The binder covered a surface of the TonB C-terminal domain-containing protein from Flavobacteriaceae that was made up of β-strands, neighbouring loops and a short helical stretch. Tyrosines, leucines and a phenylalanine lay there among charged lysine and glutamate side chains.

The target had the sequence: MRNLIYILIITIFFSCNKKSGELDLCGLGVLKPYYLTGLDYKGGMYAIKEKYKQEYIPVKKGKNSGIVKIRFDVNCKGETGNFEFETYNLNYESTTINNSIVNQTVLIARKLNNWIPGTDDDNESINSFKFLAIKVINGEIKEILPK

The starting design, a helical minibinder of 64 residues, had the sequence: QILTVSELRELFEERRSKAFWIKQVEKLEEEIEKADGEERKRIKAAYWLAVDLLSKAVDDEDDQ

Predicted starting complex, target first:
């Protein structure tokens, strides 16, 4: 029940327009959080953090401090989709942040393509969802979660 | 009964386990389902913080 409502909430937030490149969820479409499925990335979080380090360009203008929260699904084939983001200030109050920060951090997340699918208790590959939190201070990425 | 952002930060200083934070995340997910309007926005913020705190938490078996 909770997972179905989560899916519905995401659908409502992502617009009424049809999206190209819609992600095919495996099986009955059940999604479980990454910390329950063992979803991994080749090279671990280190590889993800290195991707951000190499590709992110610091932003010196506008509202350039805050947190970009990114959620997305990873299916049983390791393909990603259904990206959602929200932005907060450092006190977790909803806010806007310079669009260049948001666009870059979300684009880098979309380009991550070395996912190792999560598994169920029978070691069958299943669908997961994962979060990234990108903390930016004065245009510089300060922290990426999970560690 | 729903923990605020401030209360979640205080609980994190008490060095709670990953199991504790998983429970908090799941409870907040349930409360989002029941809420609307500004209450829903407040609970979502707490949820996103709880997810961050879960990612920082250490279990006894986290080390290799």
């Amino acid at each position: 029940m909770r997972n179905l409502i989560y899916i519905l909430i995401i659908t409502i937030f992502f617009s009424c327009n049809k999206k190209s490149g819609e992600l095919d969820l495996c099986g009955l479409g059940v999604l479980k959080p990454y910390y329950l499925t063992g979803l991994d990335y080749k090279g671990g979080m280190y590889a993800i953090k290195e991707k951000y380090k190499q590709e992110y360009i610091p932003v010196k203008k506008g509202k350039n401090s805050g947190i970009v929260k990114i959620r997305f699904d990873v299916n049983c084939k390791g393909e990603t989709g259904n990206f959602e983001f929200e932005t907060y200030n450092l006190n977790y109050e909803s806010t806007t942040i310079n669009n260049s920060i948001v666009n870059q951090t979300v684009l880098i997340a979309r380009k991550l393509n070395n996912w190792i699918p999560g598994t169920d208790d029978d070691n069958e590959s299943i669908n997961s969802f994962k979060f990234l939190a990108i903390k930016v201070i004065n245009g510089e990425i300060k922290e990426i979660l999970p560690k | 009964q729903i923990l605020t952002v401030s209360e979640l930060r205080e609980l994190f200083e008490e060095r709670r386990s990953k199991a504790f934070w998983i429970k908090q995340v799941e409870k907040l997910e349930e409360e989002i389902e029941k809420a609307d309007g500004e209450e829903r926005k407040r609970i979502k913020a707490a949820y996103w913080l709880a997810v961050d705190l879960l990612s920082k938490a250490v279990d006894d078996e986290d080390d290799q």

Most of the starting interface came from the binder's third helix. Its Trp48 lay among the target's Lys69, Arg71, Tyr88, Tyr92 and Phe131, while its Lys44, Asp52 and Lys56 formed salt bridges with the target's Glu86, Lys69 and Glu143, respectively. The first helix reached the target loop bearing Leu90 and Tyr92, and the second met the target's Tyr35. Each candidate was made from, and compared with, the best design up to that point, called the working design. All structures and effects of substitution were computed, and none was measured experimentally.

The first candidate combined E30A in the second helix with D59A in the third, replacing two acidic residues that had no persistent contact with the target. Predicted binding improved, and the candidate became the working design. Ala59 now rested against the target's Lys147, Ala30 remained out of contact, and the binder's Lys18 gained a hydrogen bond to the backbone of the target's Tyr35. The added contacts or alanine's preference for helices may have helped, but neither substitution could be credited alone.

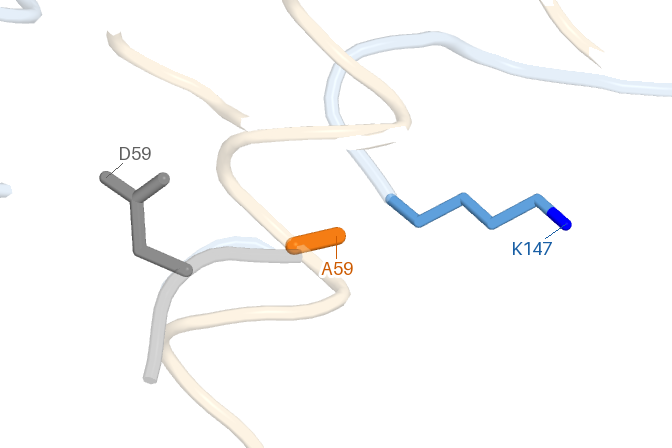
The D59A site beside the target's Lys147, with the earlier binder laid onto the new pose, the old side chain in gray, the new one in orange and the target residue in blue. Each close-up shows one of several predicted models, with close polar atoms joined by dashes; a bond that most other predictions lack is treated as absent in the text.

D52Q altered a third-helix aspartate that paired with the target's Lys69, hydrogen-bonded to its Tyr92 and lay against both Tyr92 and Leu145. Predicted binding was greatly reduced, and the substitution was discarded. The binder could not be placed reliably on the target. Glutamine can form hydrogen bonds but is longer and uncharged, so loss of the salt bridge was a plausible cause.

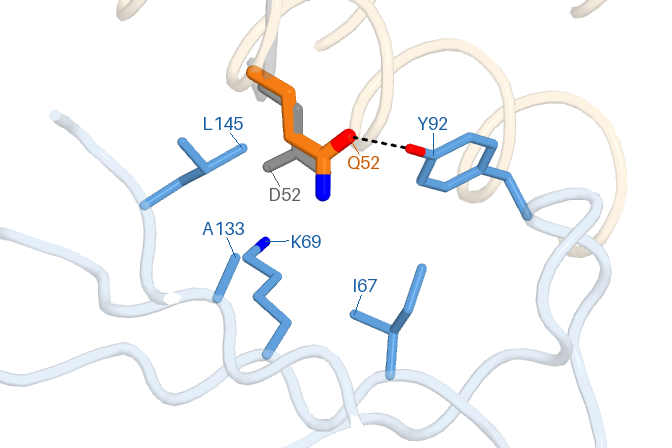
D52Q with the target's Ile67, Lys69, Tyr92, Ala133 and Leu145.

In D52M, the same aspartate, the partner of the target's Lys69 and Tyr92, gave way to a flexible, nonpolar methionine. This brought a large reduction in predicted binding, so Asp52 stayed. No dependable model of the complex emerged. Methionine might have suited the target's Leu145, but it could not supply the charge or the strong hydrogen bond of a carboxylate.

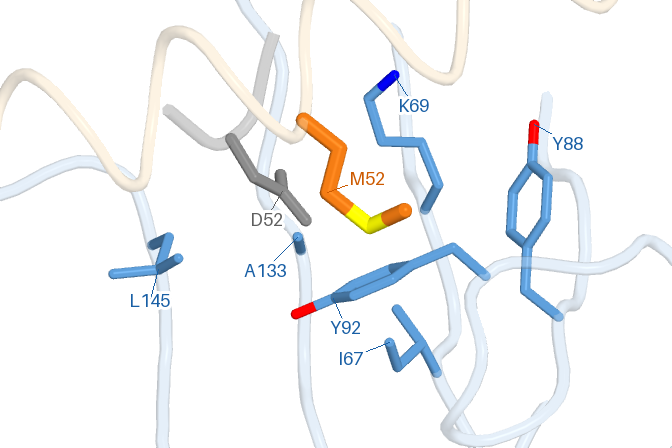
D52M among the target's Ile67, Lys69, Tyr88, Tyr92, Ala133 and Leu145.

The next candidate paired I22L in the second helix with A45Y in the third. Ile22 had leaned on the target's Tyr35, and Ala45 on its Tyr92. Together the substitutions sharply reduced predicted binding, and neither was kept. The bound arrangement was too uncertain for contacts to be assigned. A bulky tyrosine may have crowded the target's Tyr92, although the altered branching at binder position 22 could also have contributed.

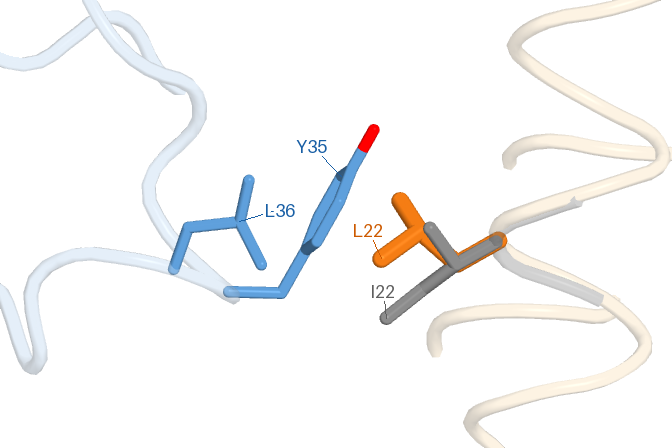
I22L near the target's Tyr35 and Leu36, with the candidate laid onto the earlier design's pose.

D52L exchanged the aspartate lying against the target's Lys69, Tyr92 and Leu145 for a nonpolar residue of similar branched shape. Predicted binding was severely reduced, and the working design stood. The calculation gave no trustworthy placement of the binder. Since glutamine, methionine and leucine had all fared alike, the position probably depended on the charged carboxylate more than on simply being filled.

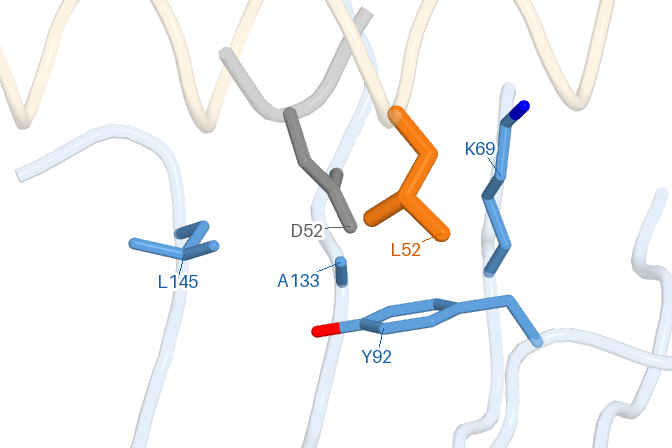
D52L with the target's Lys69, Tyr92, Ala133 and Leu145.

A45G removed the methyl group through which the binder's Ala45 touched the target's Tyr92. A large improvement in predicted binding followed, and Gly45 entered the working design. The glycine only grazed the target's Tyr88 and Tyr92. Glycine usually costs a helix some stability, so the gain suggested that space was tight here and that the helix settled more easily against the tyrosines without the methyl. The earlier candidate containing A45Y was consistent with this reading.

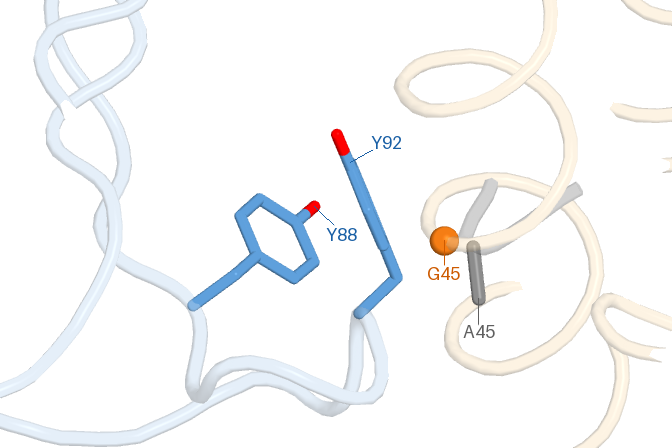
A45G facing the target's Tyr88 and Tyr92.

One helical turn along, L49I changed another binder residue that rested on the target's Tyr92. Predicted binding was greatly reduced, and Leu49 was retained. With the complex poorly defined, no new contacts could be read. Isoleucine matches leucine in size but branches closer to the backbone, which may have spoiled a close fit against the tyrosine ring.

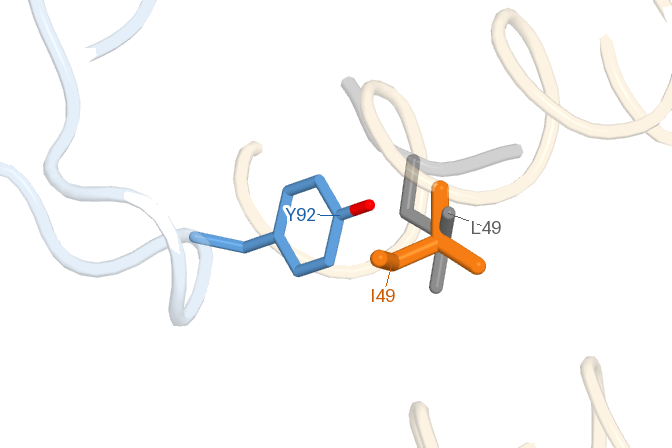
L49I beside the target's Tyr92.

S55A took the hydroxyl from a third-helix serine that sat against the target's Pro146. It left predicted binding essentially unchanged and was not adopted. Ala55 kept the contact with the proline, suggesting that either small side chain could serve.

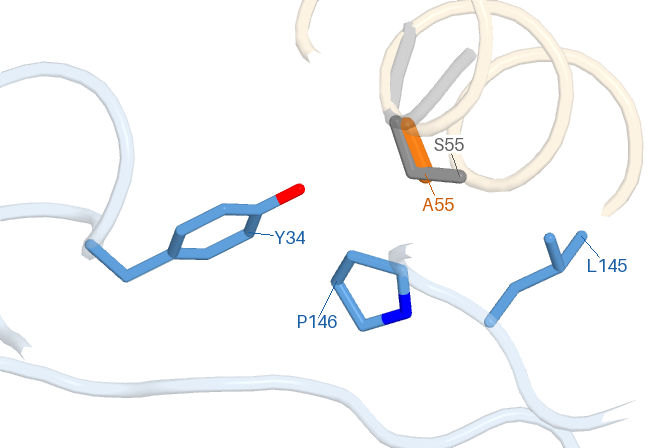
S55A with the target's Tyr34, Leu145 and Pro146.

W48H lay at the centre of the interface. In the working design, Trp48 touched the target's Lys69, Tyr88, Tyr92 and Phe131 and hydrogen-bonded to its Glu86 and Tyr88. The substitution improved predicted binding and was carried forward. His48 nestled among the same residues, but a backbone hydrogen bond with the target's Lys69 replaced the earlier hydrogen bonds. Elsewhere, the binder's Tyr47 regained a contact with the target's Phe131 seen in the starting design, while the binder's Lys18 lost its bond to the target's Tyr35. The smaller ring may have allowed the helix to seat better.

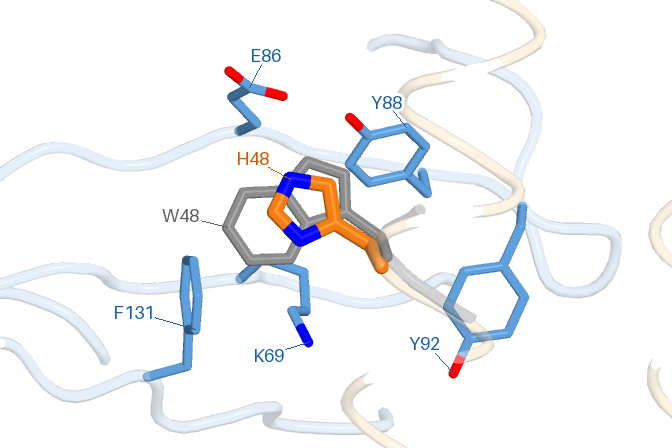
W48H surrounded by the target's Lys69, Glu86, Tyr88, Tyr92 and Phe131.

In the first helix, V5Q replaced a valine that only brushed the target's Asn91 and Tyr92. Predicted binding was much reduced, so Val5 remained. Gln5 formed hydrogen bonds to the backbone of both loop residues, but the binder's Arg9 lost its bond to the backbone of the target's Leu90. The longer side chain may have made its new bonds at the expense of a more favourable arrangement along the loop.

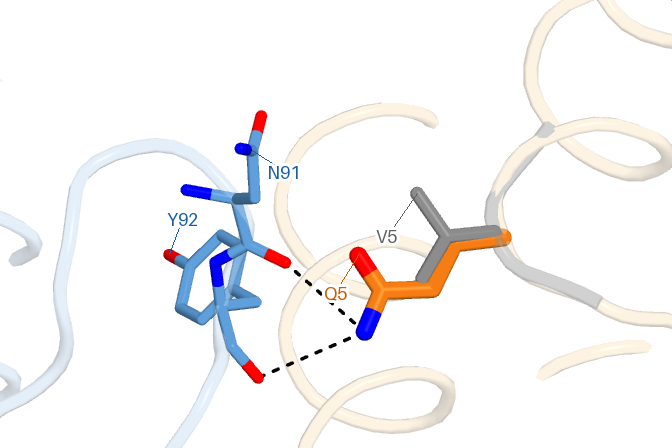
V5Q by the target's Asn91 and Tyr92, with the earlier binder laid onto the new pose.

K41E reversed the charge of a third-helix lysine that made no lasting contact with the target. The candidate showed reduced predicted binding and was set aside. Glu41 lay close to the target's Glu86, making repulsion between the carboxylates a likely explanation, since charges interact even without touching.

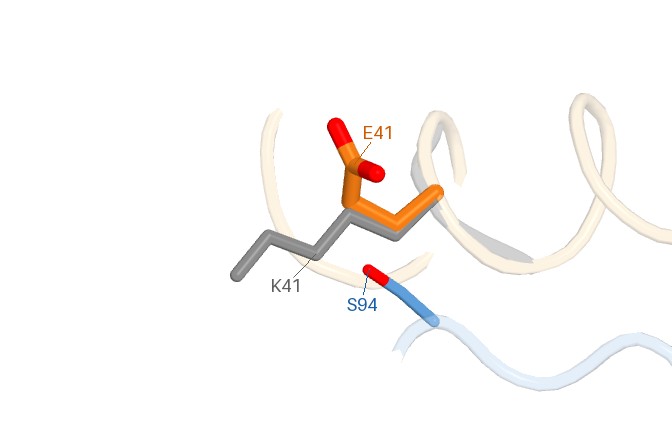
K41E with the target's Ser94.

A46T introduced threonine next to the binder's Gly45, where the alanine had not consistently touched the target. The result was a steep reduction in predicted binding, and Ala46 was kept. Thr46 also stayed clear of the target, yet the binder's His48 lost its backbone hydrogen bond with the target's Lys69. Threonine is β-branched and less suited to a helix, so it may have acted indirectly by disturbing the binder's own structure.

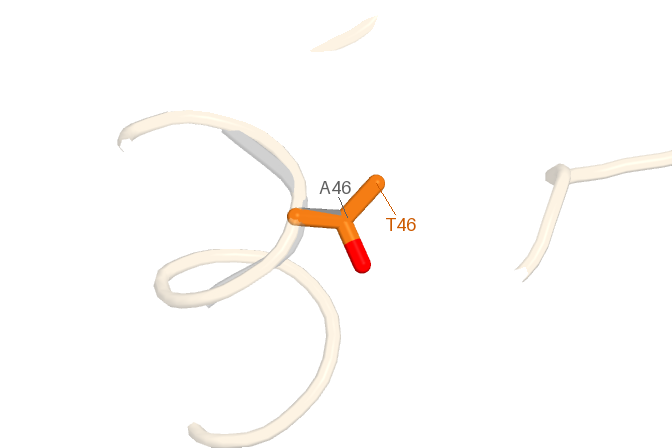
A46T, with no target residue near enough to be drawn.

H48F and K56Y were introduced together. His48 had been lodged among the target's Lys69, Tyr88, Tyr92 and Phe131, while Lys56 had formed a salt bridge with the target's Glu143 and touched its Leu145. Predicted binding was reduced, and both substitutions were dropped. Phe48 reproduced the histidine's contacts, backbone hydrogen bond included. Tyr56 lay against the target's Leu145 and Lys147 but offered Glu143 only a hydrogen bond. The lost charge pair may have been responsible, although the two effects could not be separated.

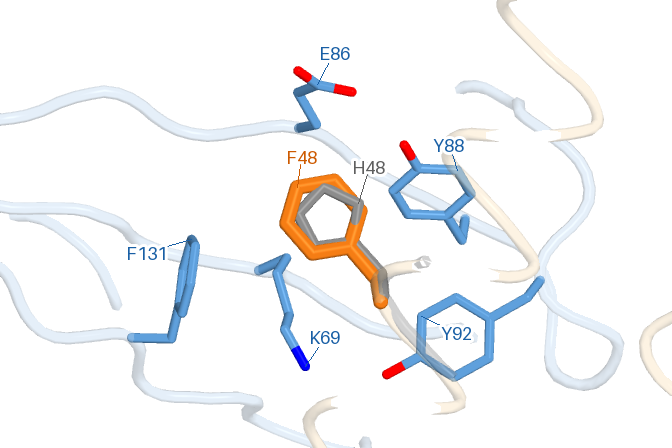
H48F among the target's Lys69, Glu86, Tyr88, Tyr92 and Phe131.

Another candidate joined Y47W, at a tyrosine resting on the target's Phe131, with D63E, at an aspartate near the binder's C-terminus that had no stable target contact. The pair reduced predicted binding and was not retained. Trp47 still met Phe131, and Glu63 made glancing contact with the target's Lys147. The binder's His48 gained hydrogen bonds to the target's Glu86 and Tyr88 but lost touch with Phe131. The larger ring may have shifted its neighbour, though a contribution from D63E was not excluded.

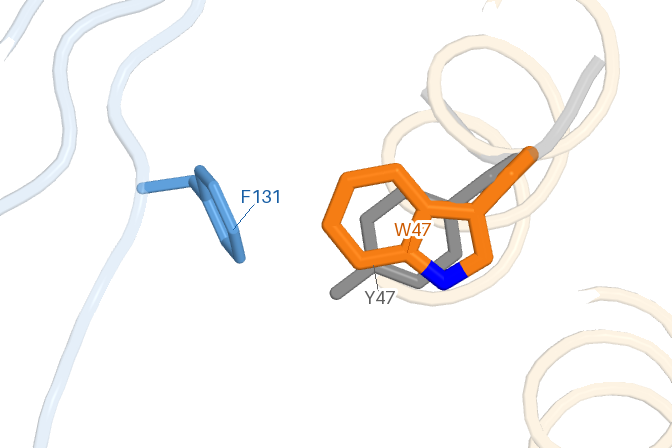
Y47W next to the target's Phe131.

L54V shortened a third-helix leucine that lay against the target's Tyr35. Predicted binding stayed about the same, and the working design kept Leu54. Val54 still reached the tyrosine, so the site appeared to tolerate a smaller hydrophobic residue. The binder's His48 also gained a hydrogen bond to the target's Glu86, with no evident net benefit.

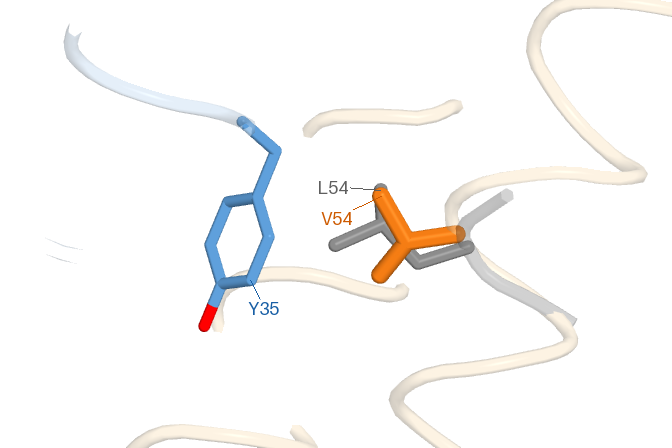
L54V beside the target's Tyr35.

D63Q neutralised the binder's Asp63, which had no regular partner on the target. There was no appreciable change in predicted binding, and the aspartate was left in place. Gln63 likewise formed no lasting contact, as might be expected near a chain end at the margin of the interface.

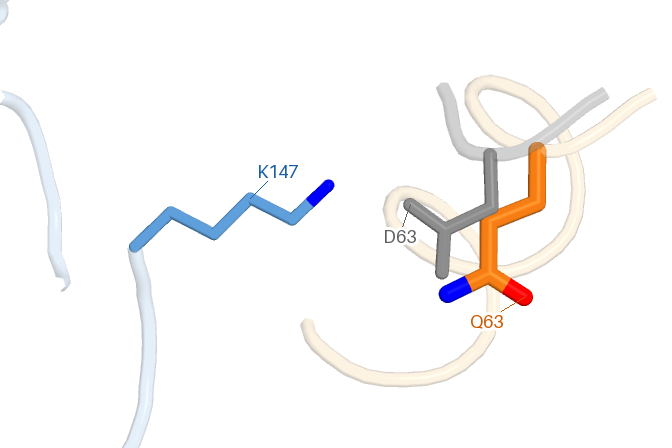
D63Q with the target's Lys147.

The best design overall was the one obtained with W48H, which also carried E30A, D59A and A45G. Its predicted binding was greatly improved over that of the starting design, and its interface was modelled with confidence.

Its sequence was: QILTVSELRELFEERRSKAFWIKQVEKLEAEIEKADGEERKRIKGAYHLAVDLLSKAVADEDDQ

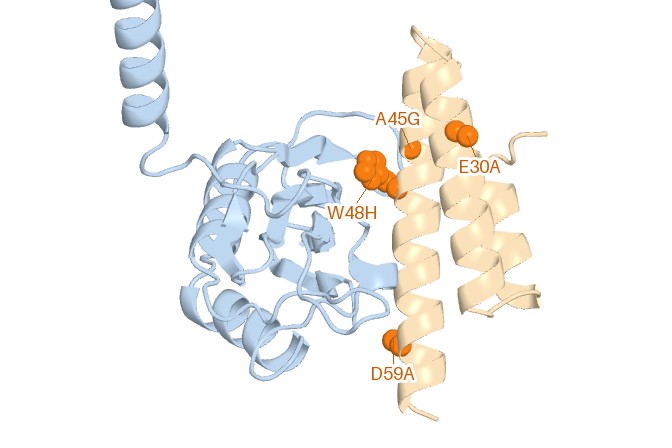
The whole final complex, with the target in pale blue, the binder in pale orange and the side chains that differ from the start as orange spheres.

Taken together, the predictions favoured a closely fitted third helix, with glycine at position 45 and leucine at 49 against the target's Tyr92, histidine in preference to tryptophan at 48, and aspartate at 52 to engage the target's Lys69 and Tyr92. Around this core, the binder's Tyr47 and Val51 covered the target's Phe131, and its Lys44 and Lys56 paired with the target's Glu86 and Glu143. Aliphatic side chains at binder positions 22, 25 and 54 met the target's Tyr35, Arg9 bonded to the backbone of the target's Leu90, and Ala59 touched the target's Lys147. Binder positions 54, 55 and 63 tolerated the modest changes tried singly. The predictions disfavoured uncharged replacements at 52, β-branching at 46 or 49, glutamine at 5, a negative charge near the target's Glu86 and, less certainly, added bulk at 45 or 47 and loss of the positive charge at 56.